# Minibinder variants against an actinomycete ABC transporter

The target is an ABC transporter from Actinomycetes, possibly a single domain of it.

Target sequence: MRVELKGLAHRFPGTDVLFENLDYTIEPGVTVAVCGPSGCGKSTLLLILAGWEKPYRGTVVRDGVKRIGWVFQNPYGVAERTALDHVAFPLLAKGMRRREAEPEALRAMDLFDLSYAADRRFSDLSGGEAQRLMLARAVCSRPDMLLVDEPTAQLGIPEPHIP

Starting binder: QNNIDDYFKSGFSSPLEKMYKAVKKGESLSDSEKNFLISILGSTISKKIKEYILSIFGNSDDPELKYFYEIYIESMNQ

Predicted complex (target, then binder):
């Protein structure tokens, strides 16, 4: 899987350019987070990477990307259900039996150092744990590329799970 | 408001409109489209945009979307 950005630029009609001359190659197994203040074009860039928005200029080449996963900032869940249940939801929703889904969900939690909390209720998770839970859940949808909207300037590169 | 709200308020809600129209016609959504809807449902978005997203869930016969719709409703009830 490989994504190339070539001469990428975008603007809304009647506004200044949100970004321009963006050249970048996202390689297999590399985590890329889009960081910056609100209104800097983060969500628009994510939509362009997904192929759902046309850039003002330039091209996006997506090779081997069929399934896109998404993580937005505010995690949600059912307070009384376990963390493991939440990570398993995408697998269960597609008809996987629970006995098959739970081991896969645990492996996804291990990617984010969260399996220690598997039996904990969602309501008992810290904000950081809940955020990692949403990442693990997104991995269980088996995306070729995972798009993460980061609300702060922290880089998410230390996590190896994102393509 | 968040970044997603800003774009939809400016009239760049094309992906959601395409998804809604497809669902109204009885067409299936792609896995990527379903993943987007499931993920953004918990995001900090305007009430109007959330109602629009929930109407997509409500008009779909897709078992995966129905599963997550029930999960979301359960999350709202504690």
């Amino acid at each position: 899987m490989r994504v190339e950005l070539k001469g990428l630029a975008h603007r809304f009609p009647g506004t200044d350019v949100l970004f321009e001359n963006l050249d970048y190659t996202i390689e297999p197994g590399v985590t890329v987070a889009v960081c910056g203040p609100s209104g800097c074009g983060k969500s628009t860039l994510l939509l362009i990477l997904a192929g759902w928005e046309k850039p003002y200029r330039g091209t996006v080449v997506r090779d081997g990307v069929k399934r896109i996963g998404w993580v937005f900032q505010n995690p949600y869940g059912v307070a009384e259900r376990t963390a493991l249940d939440h990570v398993a939801f995408p697998l269960l929703a597609k008809g996987m039996r629970r006995r098959e889904a739970e081991p896969e969900a645990l492996r996804a939690m291990d990617l984010f150092d969260l399996s220690y909390a598997a039996d904990r209720r969602f309501s008992d998770l810290s904000g950081g744990e809940a955020q990692r839970l949403m990442l693990a859940r997104a991995v269980c949808s088996r995306p070729d590329m995972l798009l993460v909207d980061e609300p702060t300037a922290q880089l998410g590169i230390p996590e190896p799970h994102i393509p | 408001q968040n970044n997603i709200d800003d774009y939809f308020k400016s009239g760049f809600s094309s992906p959601l409109e395409k998804m809604y129209k497809a669902v109204k016609k009885g067409e299936s959504l792609s896995d990527s489209e379903k993943n987007f809807l499931i993920s953004i449902l918990g995001s900090t978005i305007s009430k109007k945009i959330k109602e629009y997203i929930l109407s997509i869930f409500g008009n779909s016969d897709d078992p995966e979307l129905k599963y997550f719709y029930e999960i979301y409703i359960e999350s709202m009830n504690q």

All structures and effects on binding described here are computed, not measured.

## 1. N3L, S32F, I40W

With N3L, S32F and I40W, predicted affinity is much lower than for the starting design. Originally, binder Ser32 hydrogen-bonds to the backbone of target Lys66 and Ile68, while binder Asn3 and Ile40 touch target Ser38 and Phe72, respectively. The variant cannot be placed reliably. Lost hydrogen bonding and added bulk are plausible causes.

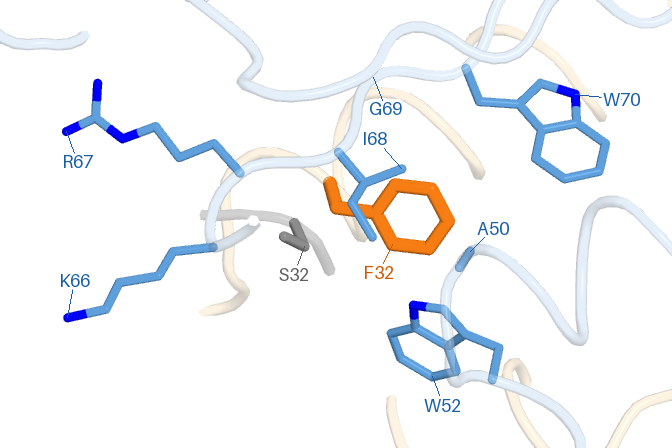
S32F near target Lys66 and Ile68, with the old side chain gray, the new one orange and target residues blue. Here and below, any dashes link polar atoms that lie close in one sampled model; only those that persist from model to model count as bonds in the text.

## 2. S39A, G42S, N59E

S39A, G42S and N59E strengthen the modelled interaction and are carried forward. Binder Ala39 gives up serine's hydrogen bonds to the backbone of target Trp70 and Phe72 but still rests against both residues. Where glycine made little contact, binder Ser42 meets target Met134, hydrogen-bonds to Arg137 and pairs backbone to backbone with Tyr76. Binder position 59 stays off the interface, so the gain probably comes from the other two substitutions, both in helix 3.

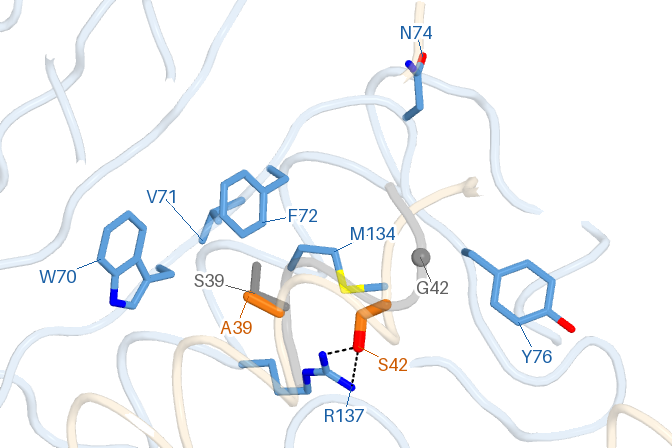
S39A and G42S with target Trp70, Phe72, Tyr76, Met134 and Arg137.

## 3. F36V, E64W, S75I

The variant carrying F36V, E64W and S75I is far less likely to bind, by the model, than the best design so far. Binder Phe36 had filled a hydrophobic patch of target Leu47, Trp52, Trp70 and Phe72, and valine may be too small for it. The other substitutions remove a salt bridge to target Lys94 and add bulk beside target Val78. No dependable complex emerges to show new contacts.

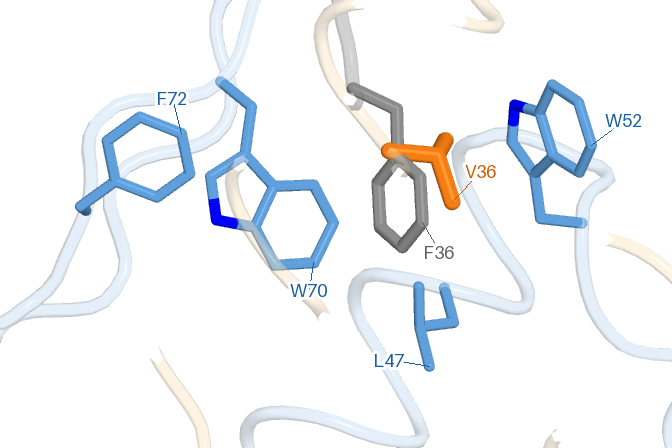
F36V among target Leu47, Trp52, Trp70 and Phe72.

## 4. S10P, F68Y

Predicted affinity is higher with S10P and F68Y, and both are kept. In binder helix 5, Tyr68 retains phenylalanine's contacts with target Phe89 and Ala93 but loses Pro90. Binder position 10 has no lasting contact before or after. Proline might stiffen its loop, but the contacts do not explain the gain.

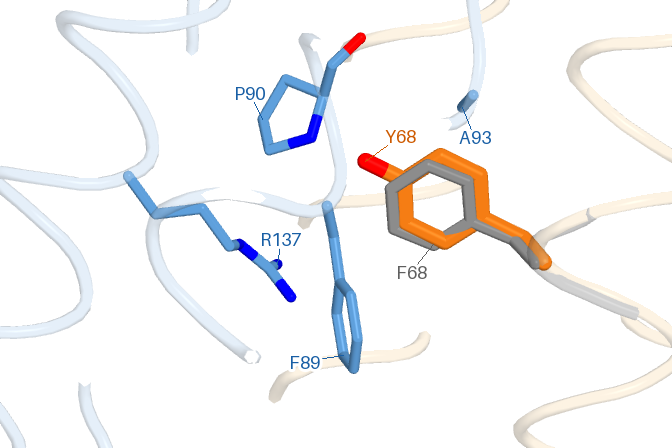
F68Y beside target Phe89, Pro90, Ala93 and Arg137.

## 5. I40V, S43G, E64F

Together, I40V, S43G and E64F are expected to reduce affinity sharply. Binder Phe64 still touches target Ala93 but cannot replace glutamate's salt bridge to Lys94. Binder Val40 keeps contact with target Phe72, while binder Gly43 loses serine's glancing contacts. The missing charge pair is one possible cause, and a looser loop is another.

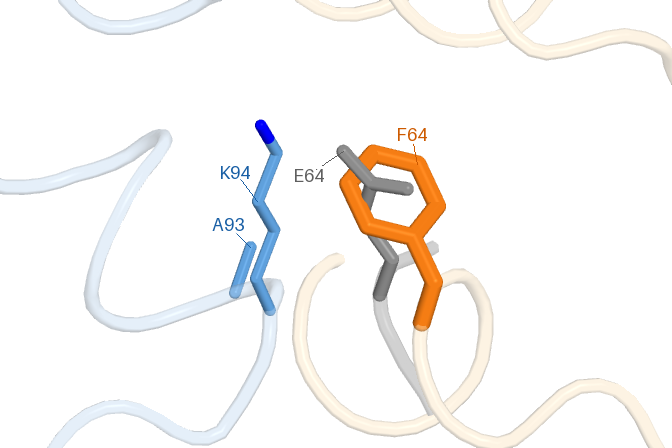
E64F next to target Ala93 and Lys94.

## 6. N3K, Y67H

The modelled interaction gets much weaker with N3K and Y67H. Binder Lys3 loses asparagine's hydrogen bond to target Gln73, and neighbouring helix 1 residues lose contact with target Phe72. Binder Tyr67 had lain against target Phe89, Leu92 and Ala93. Histidine hydrogen-bonds to the backbone of the last two but nestles only against Ala93, which may be a poor trade on a nonpolar surface.

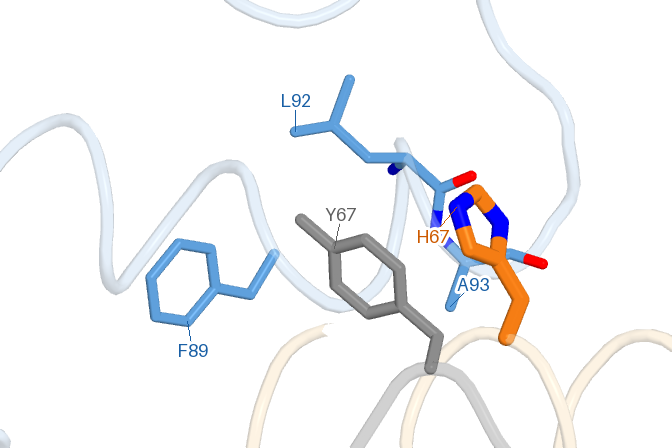
Y67H with target Phe89, Leu92 and Ala93.

## 7. S42R, E64L

With S42R and E64L, the binder is predicted to bind far more weakly. Its placement is uncertain, so only the old contacts offer clues. Arginine would bring bulk and positive charge to where binder Ser42 hydrogen-bonds with target Arg137, and leucine cannot form the salt bridge to target Lys94.

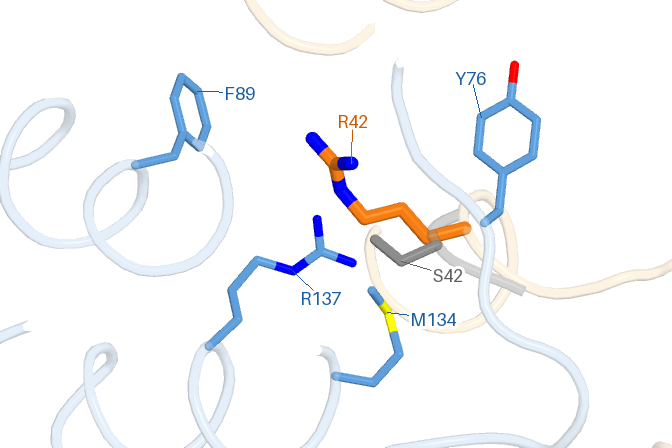
S42R near target Tyr76, Met134 and Arg137.

## 8. N3S, L16I, M19F

N3S, L16I and M19F are expected to enhance affinity, and this variant becomes the best design so far. Binder Ser3 trades a hydrogen bond to target Gln73 for bonds to Asp149 and contact with target Ser43. Nearby, binder Tyr7 gains a hydrogen bond to that serine's backbone, suggesting a better seated helix 1. Binder Phe19 replaces methionine against target Trp52, where an aromatic partner may also help. Binder position 16 remains out of steady contact.

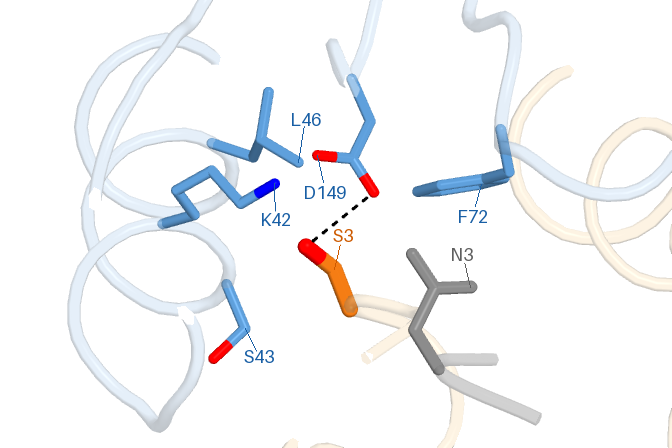
N3S near target Ser43 and Asp149, with the old binder laid onto the new pose.

## 9. E64D, Y68E, I71Y

Predicted affinity falls steeply with E64D, Y68E and I71Y, all in helix 5. The model finds no trustworthy arrangement of the pair. Binder Tyr68 and Ile71 had both covered target Phe89, which may suit neither a carboxylate at 68 nor a larger ring at 71. Aspartate keeps the charge at binder position 64 but has less reach toward target Lys94.

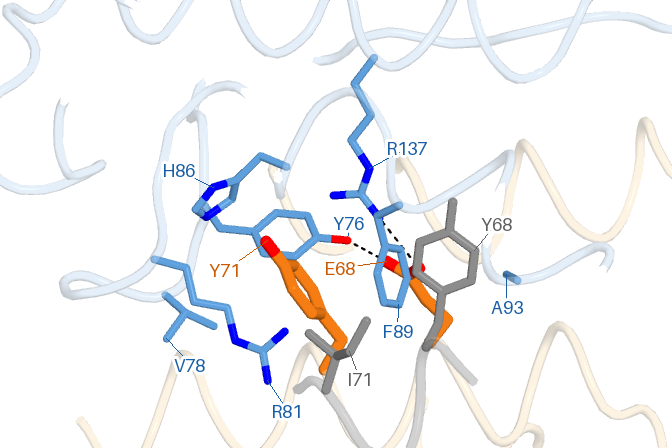
I71Y and Y68E around target Val78, Phe89 and Ala93.

## 10. F19V, S43W

F19V and S43W make binding much less likely, by the model. Binder Val19 no longer reaches target Trp52. Binder Trp43 keeps serine's hydrogen bond to the backbone of target Gln73 and adds contact with Phe72. Meanwhile, binder Ile4 loses that phenylalanine and binder Ser3 loses a hydrogen bond to target Asp149, so the tryptophan may be crowding helix 1.

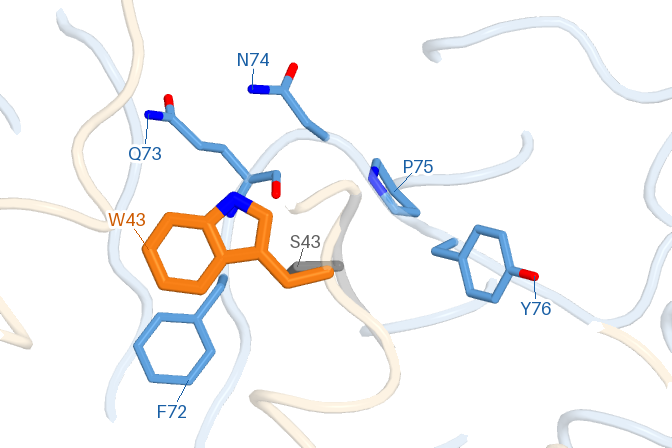
S43W alongside target Phe72, Gln73 and Asn74.

## 11. E33I, I71L

E33I and I71L greatly weaken the modelled interaction. Binder Ile33 touches target Trp52 as glutamate did, and binder Leu71 keeps target Phe89 while adding Val78. These local contacts do not explain the drop, although binder Tyr7 and Pro15 lose contacts elsewhere.

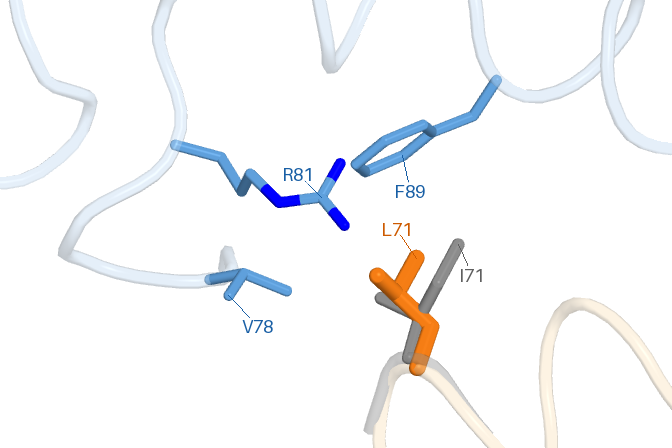
I71L with target Val78, Arg81 and Phe89.

## 12. Y7S, L41V, S75L

The Y7S, L41V and S75L variant is predicted to bind more weakly. Binder Tyr7 had spanned target Ser43, Leu47 and Phe72, none of which serine holds. Binder Phe8 and Phe12 now meet target Phe72, perhaps compensating in part. Binder Leu75 exchanges a hydrogen bond to target Tyr76 for nonpolar contact with Tyr76 and Val78, while binder position 41 still only grazes the target.

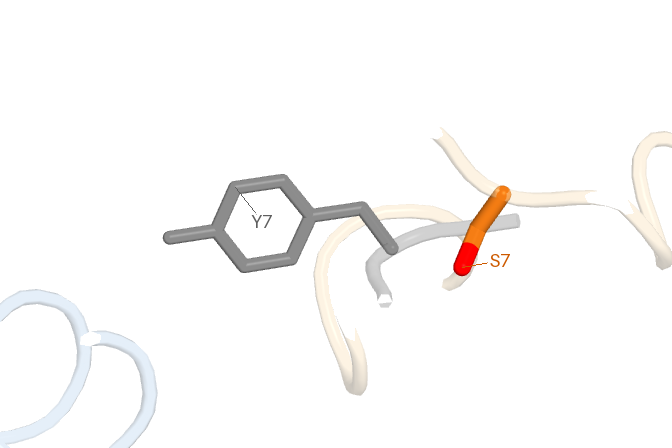
Y7S with the old binder laid onto the new pose and no target residue close enough to draw.

## 13. S3T, F12W

S3T and F12W leave predicted affinity about the same and are not kept. Binder Thr3 retains a hydroxyl and a side-chain hydrogen bond to target Asp149. Binder Trp12 leaves target Cys40, Ser43 and Leu47 for the target's own Phe12. Both substitutions preserve chemical character, which may be why they are tolerated.

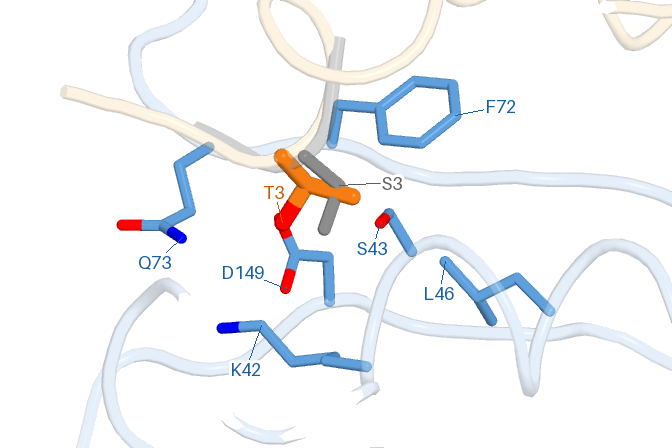
S3T beside target Ser43 and Asp149.

## 14. I38G, Y68R, E74R

A large reduction in affinity is expected from I38G, Y68R and E74R. Binder Arg68 still contacts target Phe89 and Ala93 but brings charge to a nonpolar patch. Binder Gly38 loses a marginal contact with target Arg137 and may destabilize helix 3. Neither residue at binder position 74 engages the target steadily.

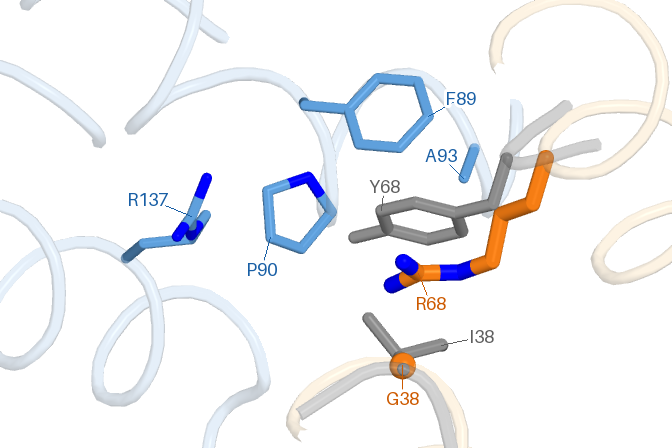
Y68R and I38G near target Phe89, Ala93 and Arg137.

## 15. F12K, S42K, Y67N

With F12K, S42K and Y67N, predicted affinity is much lower. Binder Lys42 replaces serine's hydrogen bonds with a positive charge close to target Arg137, probably causing repulsion. Binder Lys12 loses target Cys40, Ser43 and Leu47. Binder Asn67 hydrogen-bonds to the backbone of target Ala93 but gives up Phe89 and Leu92. Any of these changes could contribute.

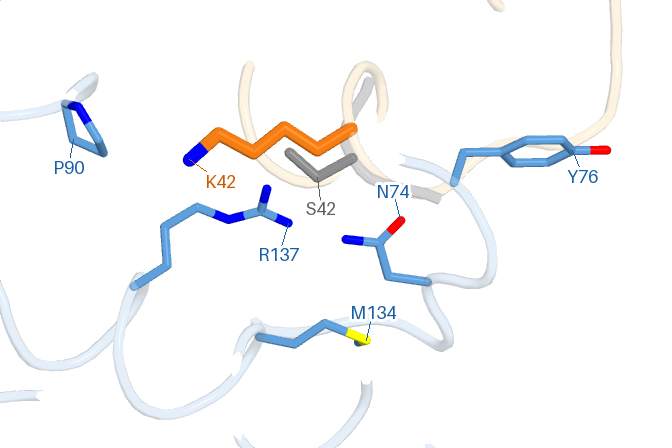
S42K with target Tyr76, Met134 and Arg137.

## Final design

Variant 8 is the best overall and is predicted to bind far more tightly than the starting design. It carries N3S, S10P, L16I, M19F, S39A, G42S, N59E and F68Y.

Final binder: QNSIDDYFKPGFSSPIEKFYKAVKKGESLSDSEKNFLIAILSSTISKKIKEYILSIFGESDDPELKYYYEIYIESMNQ

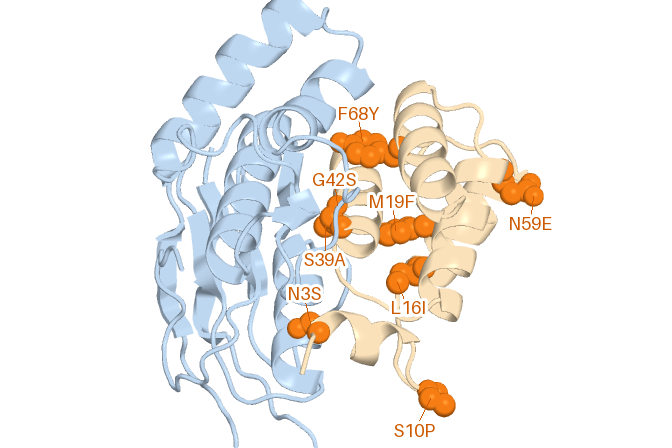
The final complex, with the target pale blue, the binder pale orange and side chains that differ from the start as orange spheres.

## What this target wants from a binder

Every variant combines substitutions, so preferences at single positions are inferences. The predictions favor aromatic or sizeable nonpolar side chains on two target patches. Binder Tyr7, Phe19, Phe36 and Ile40 cover the one formed by target Leu47, Trp52, Trp70 and Phe72, with a small alanine fitting at binder position 39. Binder Tyr67, Tyr68 and Ile71 cover the other, around target Phe89 and Ala93.

For polar contacts, the predictions favor serine at binder position 42 facing target Arg137, serine or threonine at binder position 3 facing target Asp149, and glutamate at binder position 64 facing target Lys94. The best design also keeps binder Ser32 hydrogen-bonded to the target's backbone.

On the binder, the predictions argue against positive charge at 42, either charge at 68, nonpolar replacements for Glu64, and smaller side chains at 7, 19, 36 or 67.